User: A tryptophan flanked by a phenylalanine and a proline marks a largely hydrophobic site on the strands of a MipA/OmpV family protein from Rhodanobacteraceae. That protein is the target for an 88-residue minibinder.

Target: MSIGREPGGRLEGSRHLRGNRRDTPRPIPNRPCRQGRTWCVALLLTALGTSFPGPSRAQSSNLSGTVALSSQLVDRGLAISPVTPIVQGAVSWASSSGWALGLSAATQTRSPGNDSEALAQVAHYWSLSDDWRMQAGLVYYTYPDNARAHAFERVETGVSWLYRDVLTFGLSAITLTQGHDHQPRGAADVDFHWPLPQHLALSAGLGVSQTLVGGAYGYPGAYEGQLYPYHLARVRSYYGYGHFGLVWAYEAWRVELDRMVTDPDIRRSGVAAAPWVATLSWSF

Starting binder: DDEKQKKLLKMIIKLMRLGDKVIADDDDDDDDEEDFEEFLEEFKELFKFKMSMTDDEERKEEWEAMLELMIFFIKAFFKFMYGGRKNR

A model of the two together, with the target as the first chain:
């Protein structure tokens, strides 16, 4: 929905849905990183189309949105939902001054209201050079009626750098809003996007995060799909995650199939994302 | 130039299968290093092949530096994820 400024306009539940090259104004292909979605990557994709103040057509705010259907809701390698059809929606607003705001929500299509996610975010972005962009922002995550993910309710702040729509680096500080341990935790991410012929692209991401929940995902008790780990002392204070996949994008449509990379310690804890996640989305 | 595009797609599919092999081997990781090296070599070949298709000489050094950076991060990541498993 962007006019004249190519705002990145899309937000993902824990992500959603990019950036301009300096040499030509053109529509930015939809390249959200769905499964490795950190706030940095999702927010960067949202903000890229709105990043440059100047003689732009957007003398007013630009609004955009995305609706998606996926096989599972995941975040940093972790299952936020069971394997089931998930519907997600996001809207974003970008200003000519480099600010972006966004809201998103996700829920099960077969049991609406269960295992839900909602988030709100704000970011500011800059062009550092013809090839580099920078963004900083804040995201609030909440998980209504989602016992699986309730302990992950949090605020994230962070900074990311994007190189020519191909490579993104991100650093995050994470503070849980649930429980008693509110010490900030860190995460770092690298994401890749390689365009291919025939409206295809490779998407990949790698990341590391300090363990967010103090040794127990799915506290308290044994939640389905996010079982209380009996060996919490064996989980390292950091864990890795990632994804790689193939994207097809044509006009407003996007289909992505991702292979999830999950830390062996997280797989043994029973909270890992499914090995494969598929997403279909439509943006406006 | 359909044959080059077909070859590229085959290389992508092969790379995805090799990546799945490295990741899906969760019962015994003794051969993870060999599988990872095979994946890494295919990634390098795919990248070089894609570069040859674009013929972007003005950015060739830039793309080569990017490949080196990607390899560094991929190696560091798999060492982080799987390095301790060799001590099992």
């Amino acid at each position: 929905m962007s006019i004249g400024r190519e705002p990145g306009g899309r937000l993902e539940g824990s992500r959603h849905l990019r950036g301009n090259r300096r040499d030509t104004p053109r529509p930015i292909p939809n390249r959200p990183c769905r499964q490795g979605r950190t706030w940095c990557v999702a927010l960067l994709l949202t903000a890229l189309g709105t990043s440059f103040p100047g003689p732009s057509r957007a003398q007013s705010s630009n609004l955009s949105g995305t609706v998606a259907l996926s096989s599972q809701l995941v975040d940093r390698g972790l299952a936020i939902s069971p394997v089931t059809p998930i519907v997600q929606g996001a809207v974003s607003w970008a200003s000519s001054s480099g600010w972006a705001l966004g809201l998103s929500a996700a829920t099960q299509t077969r049991s609406p209201g269960n295992d839900s996610e909602a988030l709100a975010q704000v970011a500011h972005y800059w062009s550092l050079s013809d090839d580099w962009r920078m963004q900083a922002g804040l995201v609030y995550y909440t998980y209504p009626d989602n016992a699986r993910a309730h302990a992950f309710e949090r605020v994230e702040t962070g900074v990311s750098w994007l190189y020519r729509d191909v490579l993104t680096f991100g650093l995050s500080a994470i503070t849980l809003t649930q429980g008693h341990d509110h010490q900030p935790r860190g995460a770092a991410d690298v994401d890749f996007h390689w365009p291919l012929p025939q409206h295809l692209a490779l998407s990949a991401g790698l990341g590391v995060s300090q363990t967010l929940v103090g040794g127990a995902y799915g506290y308290p008790g044994a939640y389905e799909g996010q079982l209380y780990p009996y060996h919490l002392a064996r989980v390292r204070s950091y864990y890795g995650y990632g994804h790689f996949g193939l994207v097809w994008a044509y006009e407003a449509w996007r289909v992505e199939l991702d292979r999830m990379v999950t830390d062996p310690d997280i797989r043994r804890s029973g909270v890992a994302a499914a090995p494969w996640v598929a997403t279909l989305s439509w943006s406006f | 130039d359909d044959e080059k595009q077909k070859k590229l797609l085959k290389m992508i599919i092969k790379l995805m299968r090799l990546g799945d092999k490295v990741i899906a081997d969760d019962d015994d990781d003794d051969d993870d290093e060999e599988d990872f090296e095979e994946f890494l070599e295919e990634f390098k070949e795919l990248f070089k092949f894609k570069m040859s298709m674009t013929d972007d000489e003005e950015r060739k050094e830039e793309w080569e530096a990017m490949l080196e950076l990607m390899i560094f991060f991929i190696k560091a990541f798999f060492k982080f994820m799987y390095g301790g498993r060799k001590n099992r």

Advisor: All structures and outcomes here come from computation, not experiment. Residues numbered up to 88 are the binder's, and higher numbers are the target's. Each mutant is compared with the incumbent, the best design so far.

User: Does M16→L improve binding?

Advisor: No, it is predicted to be roughly neutral. In helix 1, M16 lies against the target's F244, G245 and W276. Leucine keeps the first two, which seems to suffice. The starting design remains the incumbent.

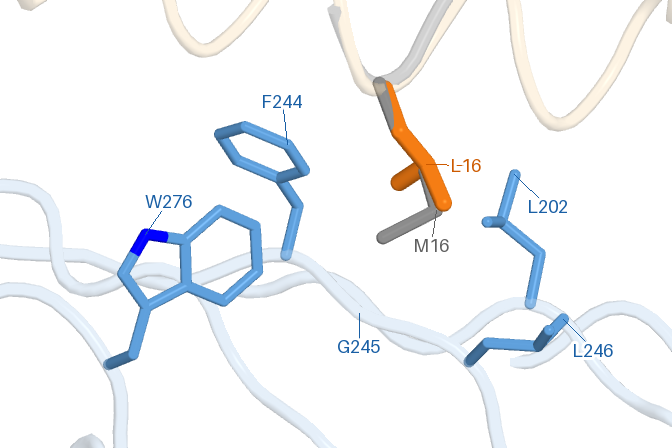
M16→L near F244, G245 and W276, with the old side chain gray, the new one orange and target residues blue. In every panel, a dashed line is a polar contact in that particular model; the text counts only contacts that most of the models share.

User: Do I23→L and F78→Y together weaken the interaction?

Advisor: No, the modelled interaction tightens, and both edits carry forward. L23, in helix 1, meets the same F244, R259 and V261 as isoleucine. Position 78, in helix 3, has no consistent contact either way, while R85 gains a salt bridge to the target's D265. Leucine may suit the helix better, but neither edit can be credited separately.

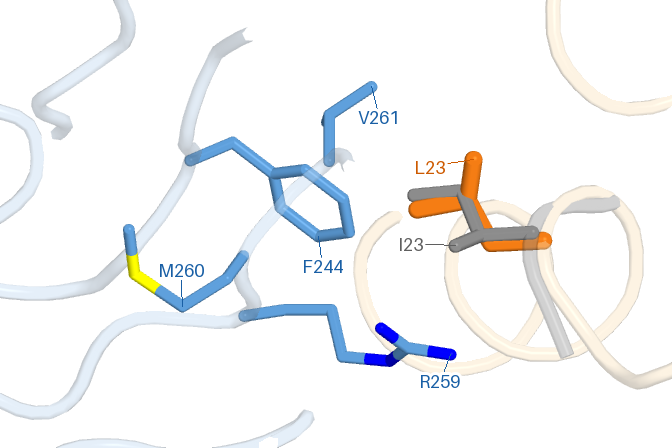
I23→L beside the target's F244, R259 and V261.

User: Does the binder bind better with D26→E?

Advisor: No, the prediction is about the same, so the incumbent stays. Neither acid at this loop position keeps in touch with the target.

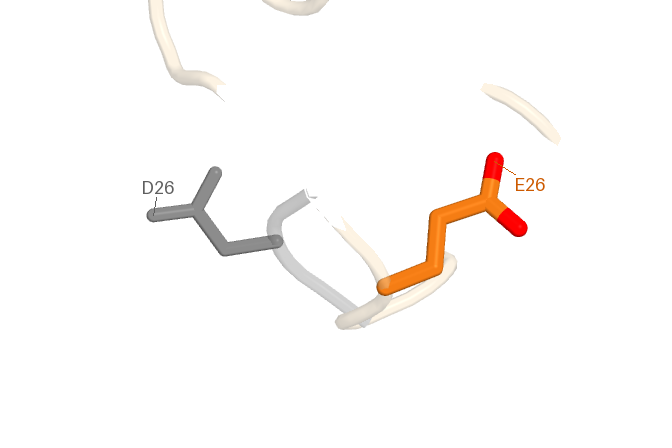
D26→E, with the old binder overlaid on the new pose and no target residue near enough to draw.

User: I'm thinking about L8→F with L23→P. Worth it?

Advisor: Probably not; binding is predicted to fall sharply. Both sit in helix 1. F8 keeps leucine's contacts with the target's L196 and P197, but P23 loses F244, and the salt bridge from R59 to the target's D131 disappears. Proline disrupts helices, making it the likelier cause, though the pair leaves that unproven.

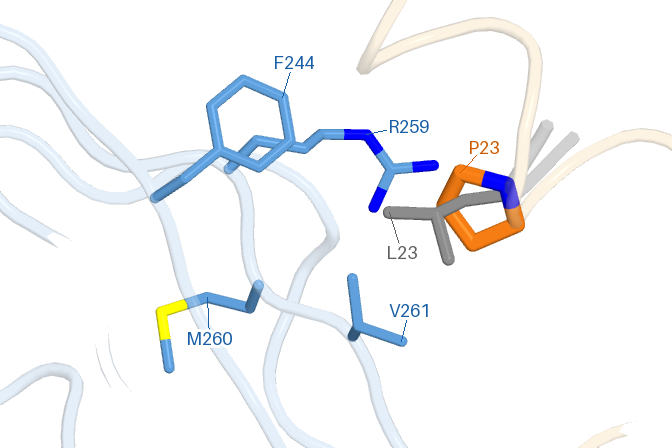
L23→P with the target's F244, R259 and V261.

User: I'm deciding whether to order K50→Y plus M81→S. Better or worse than the incumbent?

Advisor: Worse; predicted binding drops. In helix 2, Y50 retains lysine's contacts with the target's W194 and L196 and hydrogen-bonds to the P195 backbone. In helix 3, M81 rests on G240, T262 and D263, whereas the short serine only grazes that area. Lost packing may contribute, but either edit could be responsible.

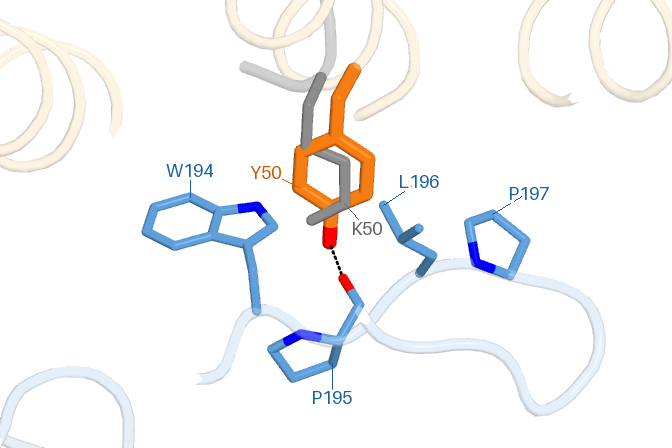
K50→Y near the target's W194, P195 and L196.

User: Does the K50→F mutant bind more tightly?

Advisor: No, less tightly in the model. Phenylalanine still touches W194 and L196, so the contacts offer little explanation. Both mutants with a ring here fall behind, suggesting that lysine's flexibility or charge matters.

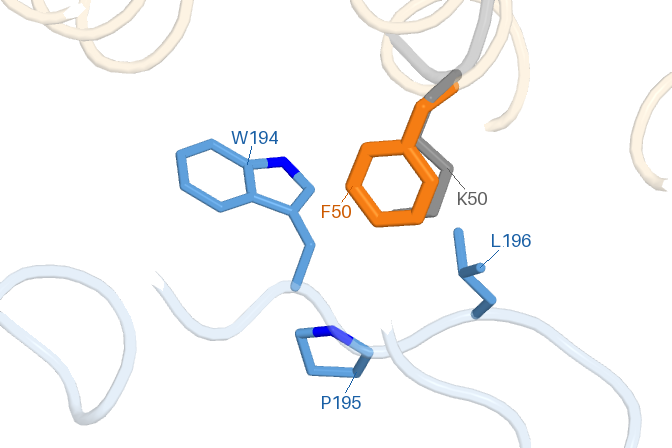
K50→F alongside the target's W194 and L196.

User: Do M16→A, L23→K and R85→Y improve binding?

Advisor: No, they make predicted binding much worse, and no reliable bound arrangement emerges. Alanine shortens a side chain that covers F244, and lysine puts a positive charge by the target's R259. Tyrosine gives up the salt bridges from R85, in helix 3, to D263 and D265. Any of these could hurt.

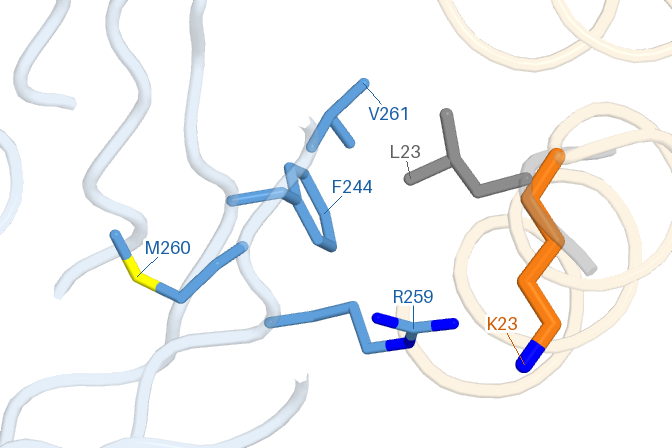
L23→K with the target's F244, R259 and V261.

User: Do F47→I, M81→Y and R88→S weaken the interaction?

Advisor: Yes, the computed interaction weakens greatly, leaving the binder's placement uncertain. In the incumbent, F47 in helix 2 leans on the target's W194, M81 fits against G240, and the terminal R88 touches R268 despite their like charges. Losing one ring or crowding in another might be the cause.

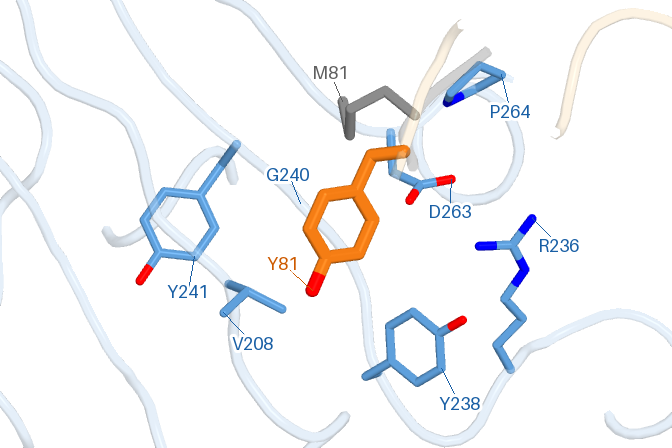
M81→Y among the target's G240, D263 and P264.

User: Does the binder bind better with I12→W, L23→W and F77→V?

Advisor: No, the prediction is worse. In helix 1, W12 trades L196 for a patch including F192, L202 and F244, while W23 swaps R259 for L206. In helix 3, V77 keeps L206 but loses phenylalanine's contacts with G240, Y241 and V261. The binder shifts, so the added bulk may displace it without making up for the missing phenylalanine.

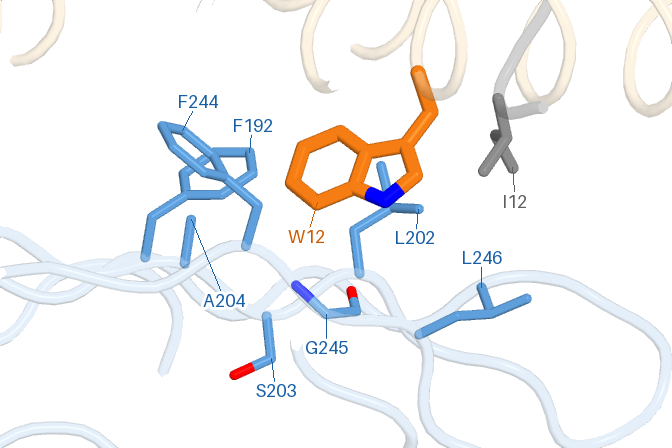
I12→W near the target's F192, L202, F244 and G245.

User: What about D30→E? Worth it?

Advisor: Not for binding; no real change is expected, and it isn't kept. This helix 2 position has no lasting target contact with either acid. R85 loses its bridge to D265, apparently at little cost.

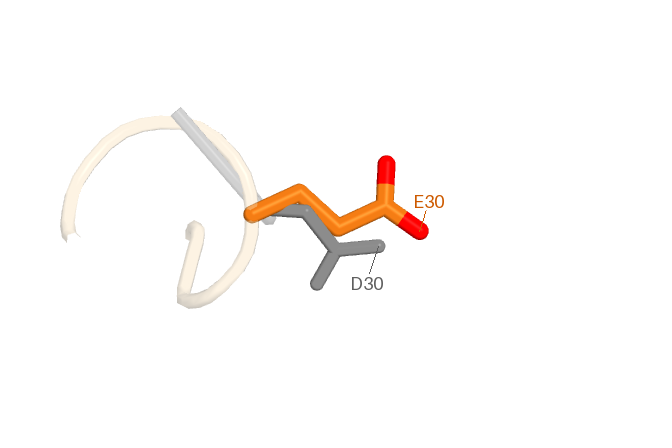
D30→E, with no target residue close enough to show.

User: If I order M81→H, is it better or worse than the incumbent?

Advisor: Much worse, by prediction, with no dependable bound structure. This edit stands alone, so position 81 itself is sensitive. Flexible, nonpolar methionine probably fits over G240, T262 and D263 in a way a polar ring cannot. That is consistent with the serine and tyrosine mutants too.

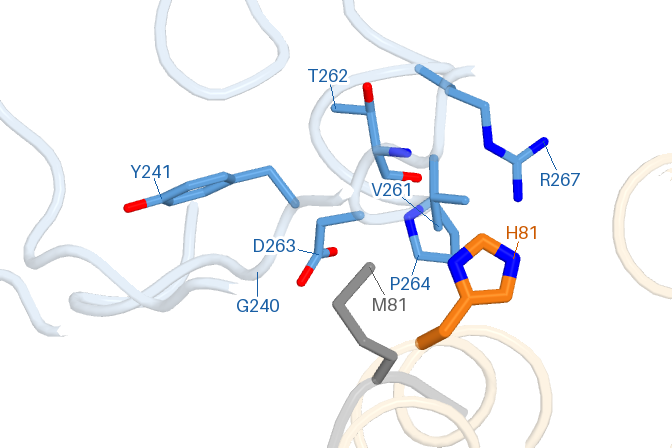
M81→H near the target's G240, T262 and D263.

User: Does the I12→V mutant bind more tightly?

Advisor: Yes, it is predicted to, and it becomes the incumbent. Valine touches L196 just as isoleucine does, with one carbon fewer. Far away, R85 is no longer near the target's like-charged R236. A smaller side chain may seat helix 1 more comfortably, but the contacts don't settle the reason.

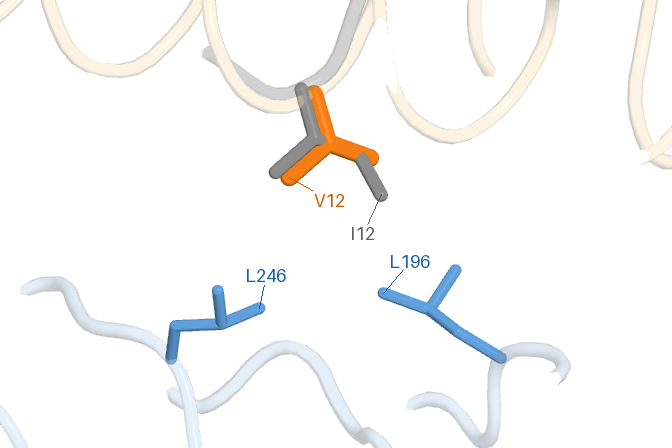
I12→V beside the target's L196 and L246.

User: Does D26→E improve binding on this incumbent?

Advisor: No, it is roughly neutral in the prediction and isn't adopted. The longer glutamate now forms a salt bridge with the target's R267. Exposed charge pairs often add little, since water competes for both partners.

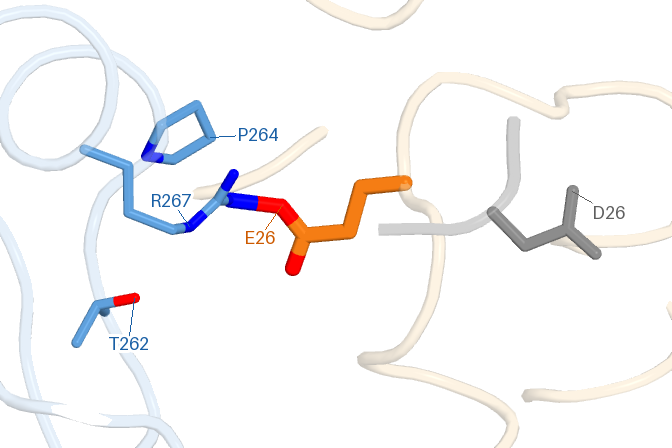
D26→E near the target's P264 and R267, with the old binder overlaid on the new pose.

User: Do D26→E, D32→Q and E62→M together weaken the interaction?

Advisor: No, the predicted interaction tightens, and all three carry forward. E26 again pairs with R267, and position 32, in helix 2, stays off the target. In helix 3, E62 hydrogen-bonds to Y163 but sits near the target's negative D131. Methionine removes that repulsion and packs against Y163, while W63 gains contact with Y163 and M66 with W132. Since D26→E alone is neutral, E62→M is the likeliest contributor, though no mutant isolates it.

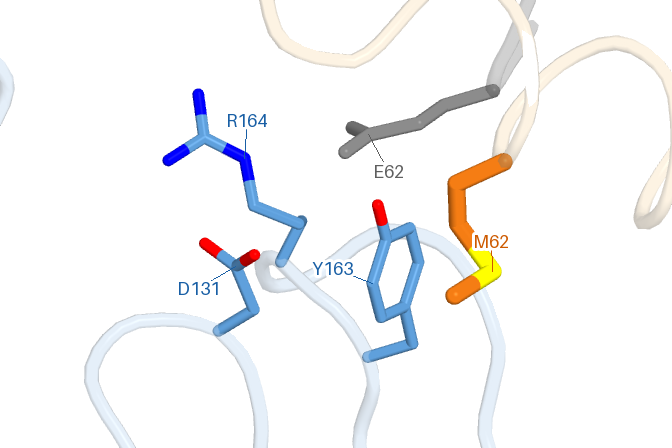
E62→M among the target's D131, Y163 and R164.

User: Does the binder bind better with L8→W and M16→Y?

Advisor: No, it is predicted to be far worse. W8 keeps L196 and P197. Y16 retains F244, G245 and L246, adds L202 and forms backbone hydrogen bonds. Yet the binder shifts, and L9 and V12 both lose L196. The larger rings may pry helix 1 out of place.

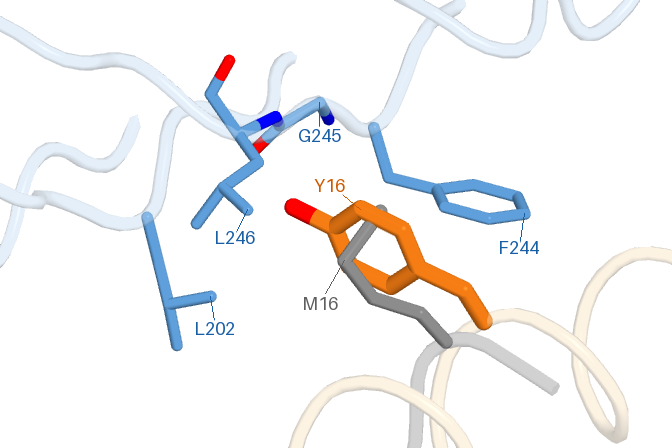
M16→Y near the target's L202, F244, G245 and L246.

User: Which design is best overall, and what does this target want?

Advisor: The best carries I12→V, I23→L, D26→E, D32→Q, E62→M and F78→Y. It is predicted to bind far better than the start, with a confidently modelled interface.

Final binder: DDEKQKKLLKMVIKLMRLGDKVLADEDDDDDQEEDFEEFLEEFKELFKFKMSMTDDEERKEMWEAMLELMIFFIKAFYKFMYGGRKNR

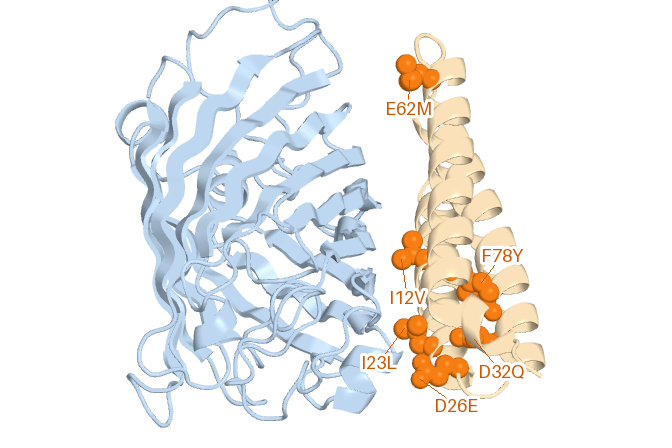
The final complex, with the target pale blue, the binder pale orange and side chains changed from the start as orange spheres.

The predictions favor modest aliphatic side chains along helix 1: L8, L9 and V12 on the target's L196, and methionine or leucine at 16, plus L23, on F244. In helix 2, they favor keeping F47 and K50 against W194.

Helix 3 supplies a broad nonpolar face, with M62, W63 and M66 around Y163, F77 on L206 and Y241, and flexible M81 over G240. M70, F73 and F80 also pack there, though no edit probes them. Salt bridges from D20 to R259 and from R59 to D131 accompany this core, while the one from E26 adds little alone.

The predictions disfavor phenylalanine at 50 and histidine at 81. Less certainly, because the edits come in groups, they argue against bulky rings, proline or lysine at the helix 1 contacts, shrinking F77 or M81, and an acid facing D131.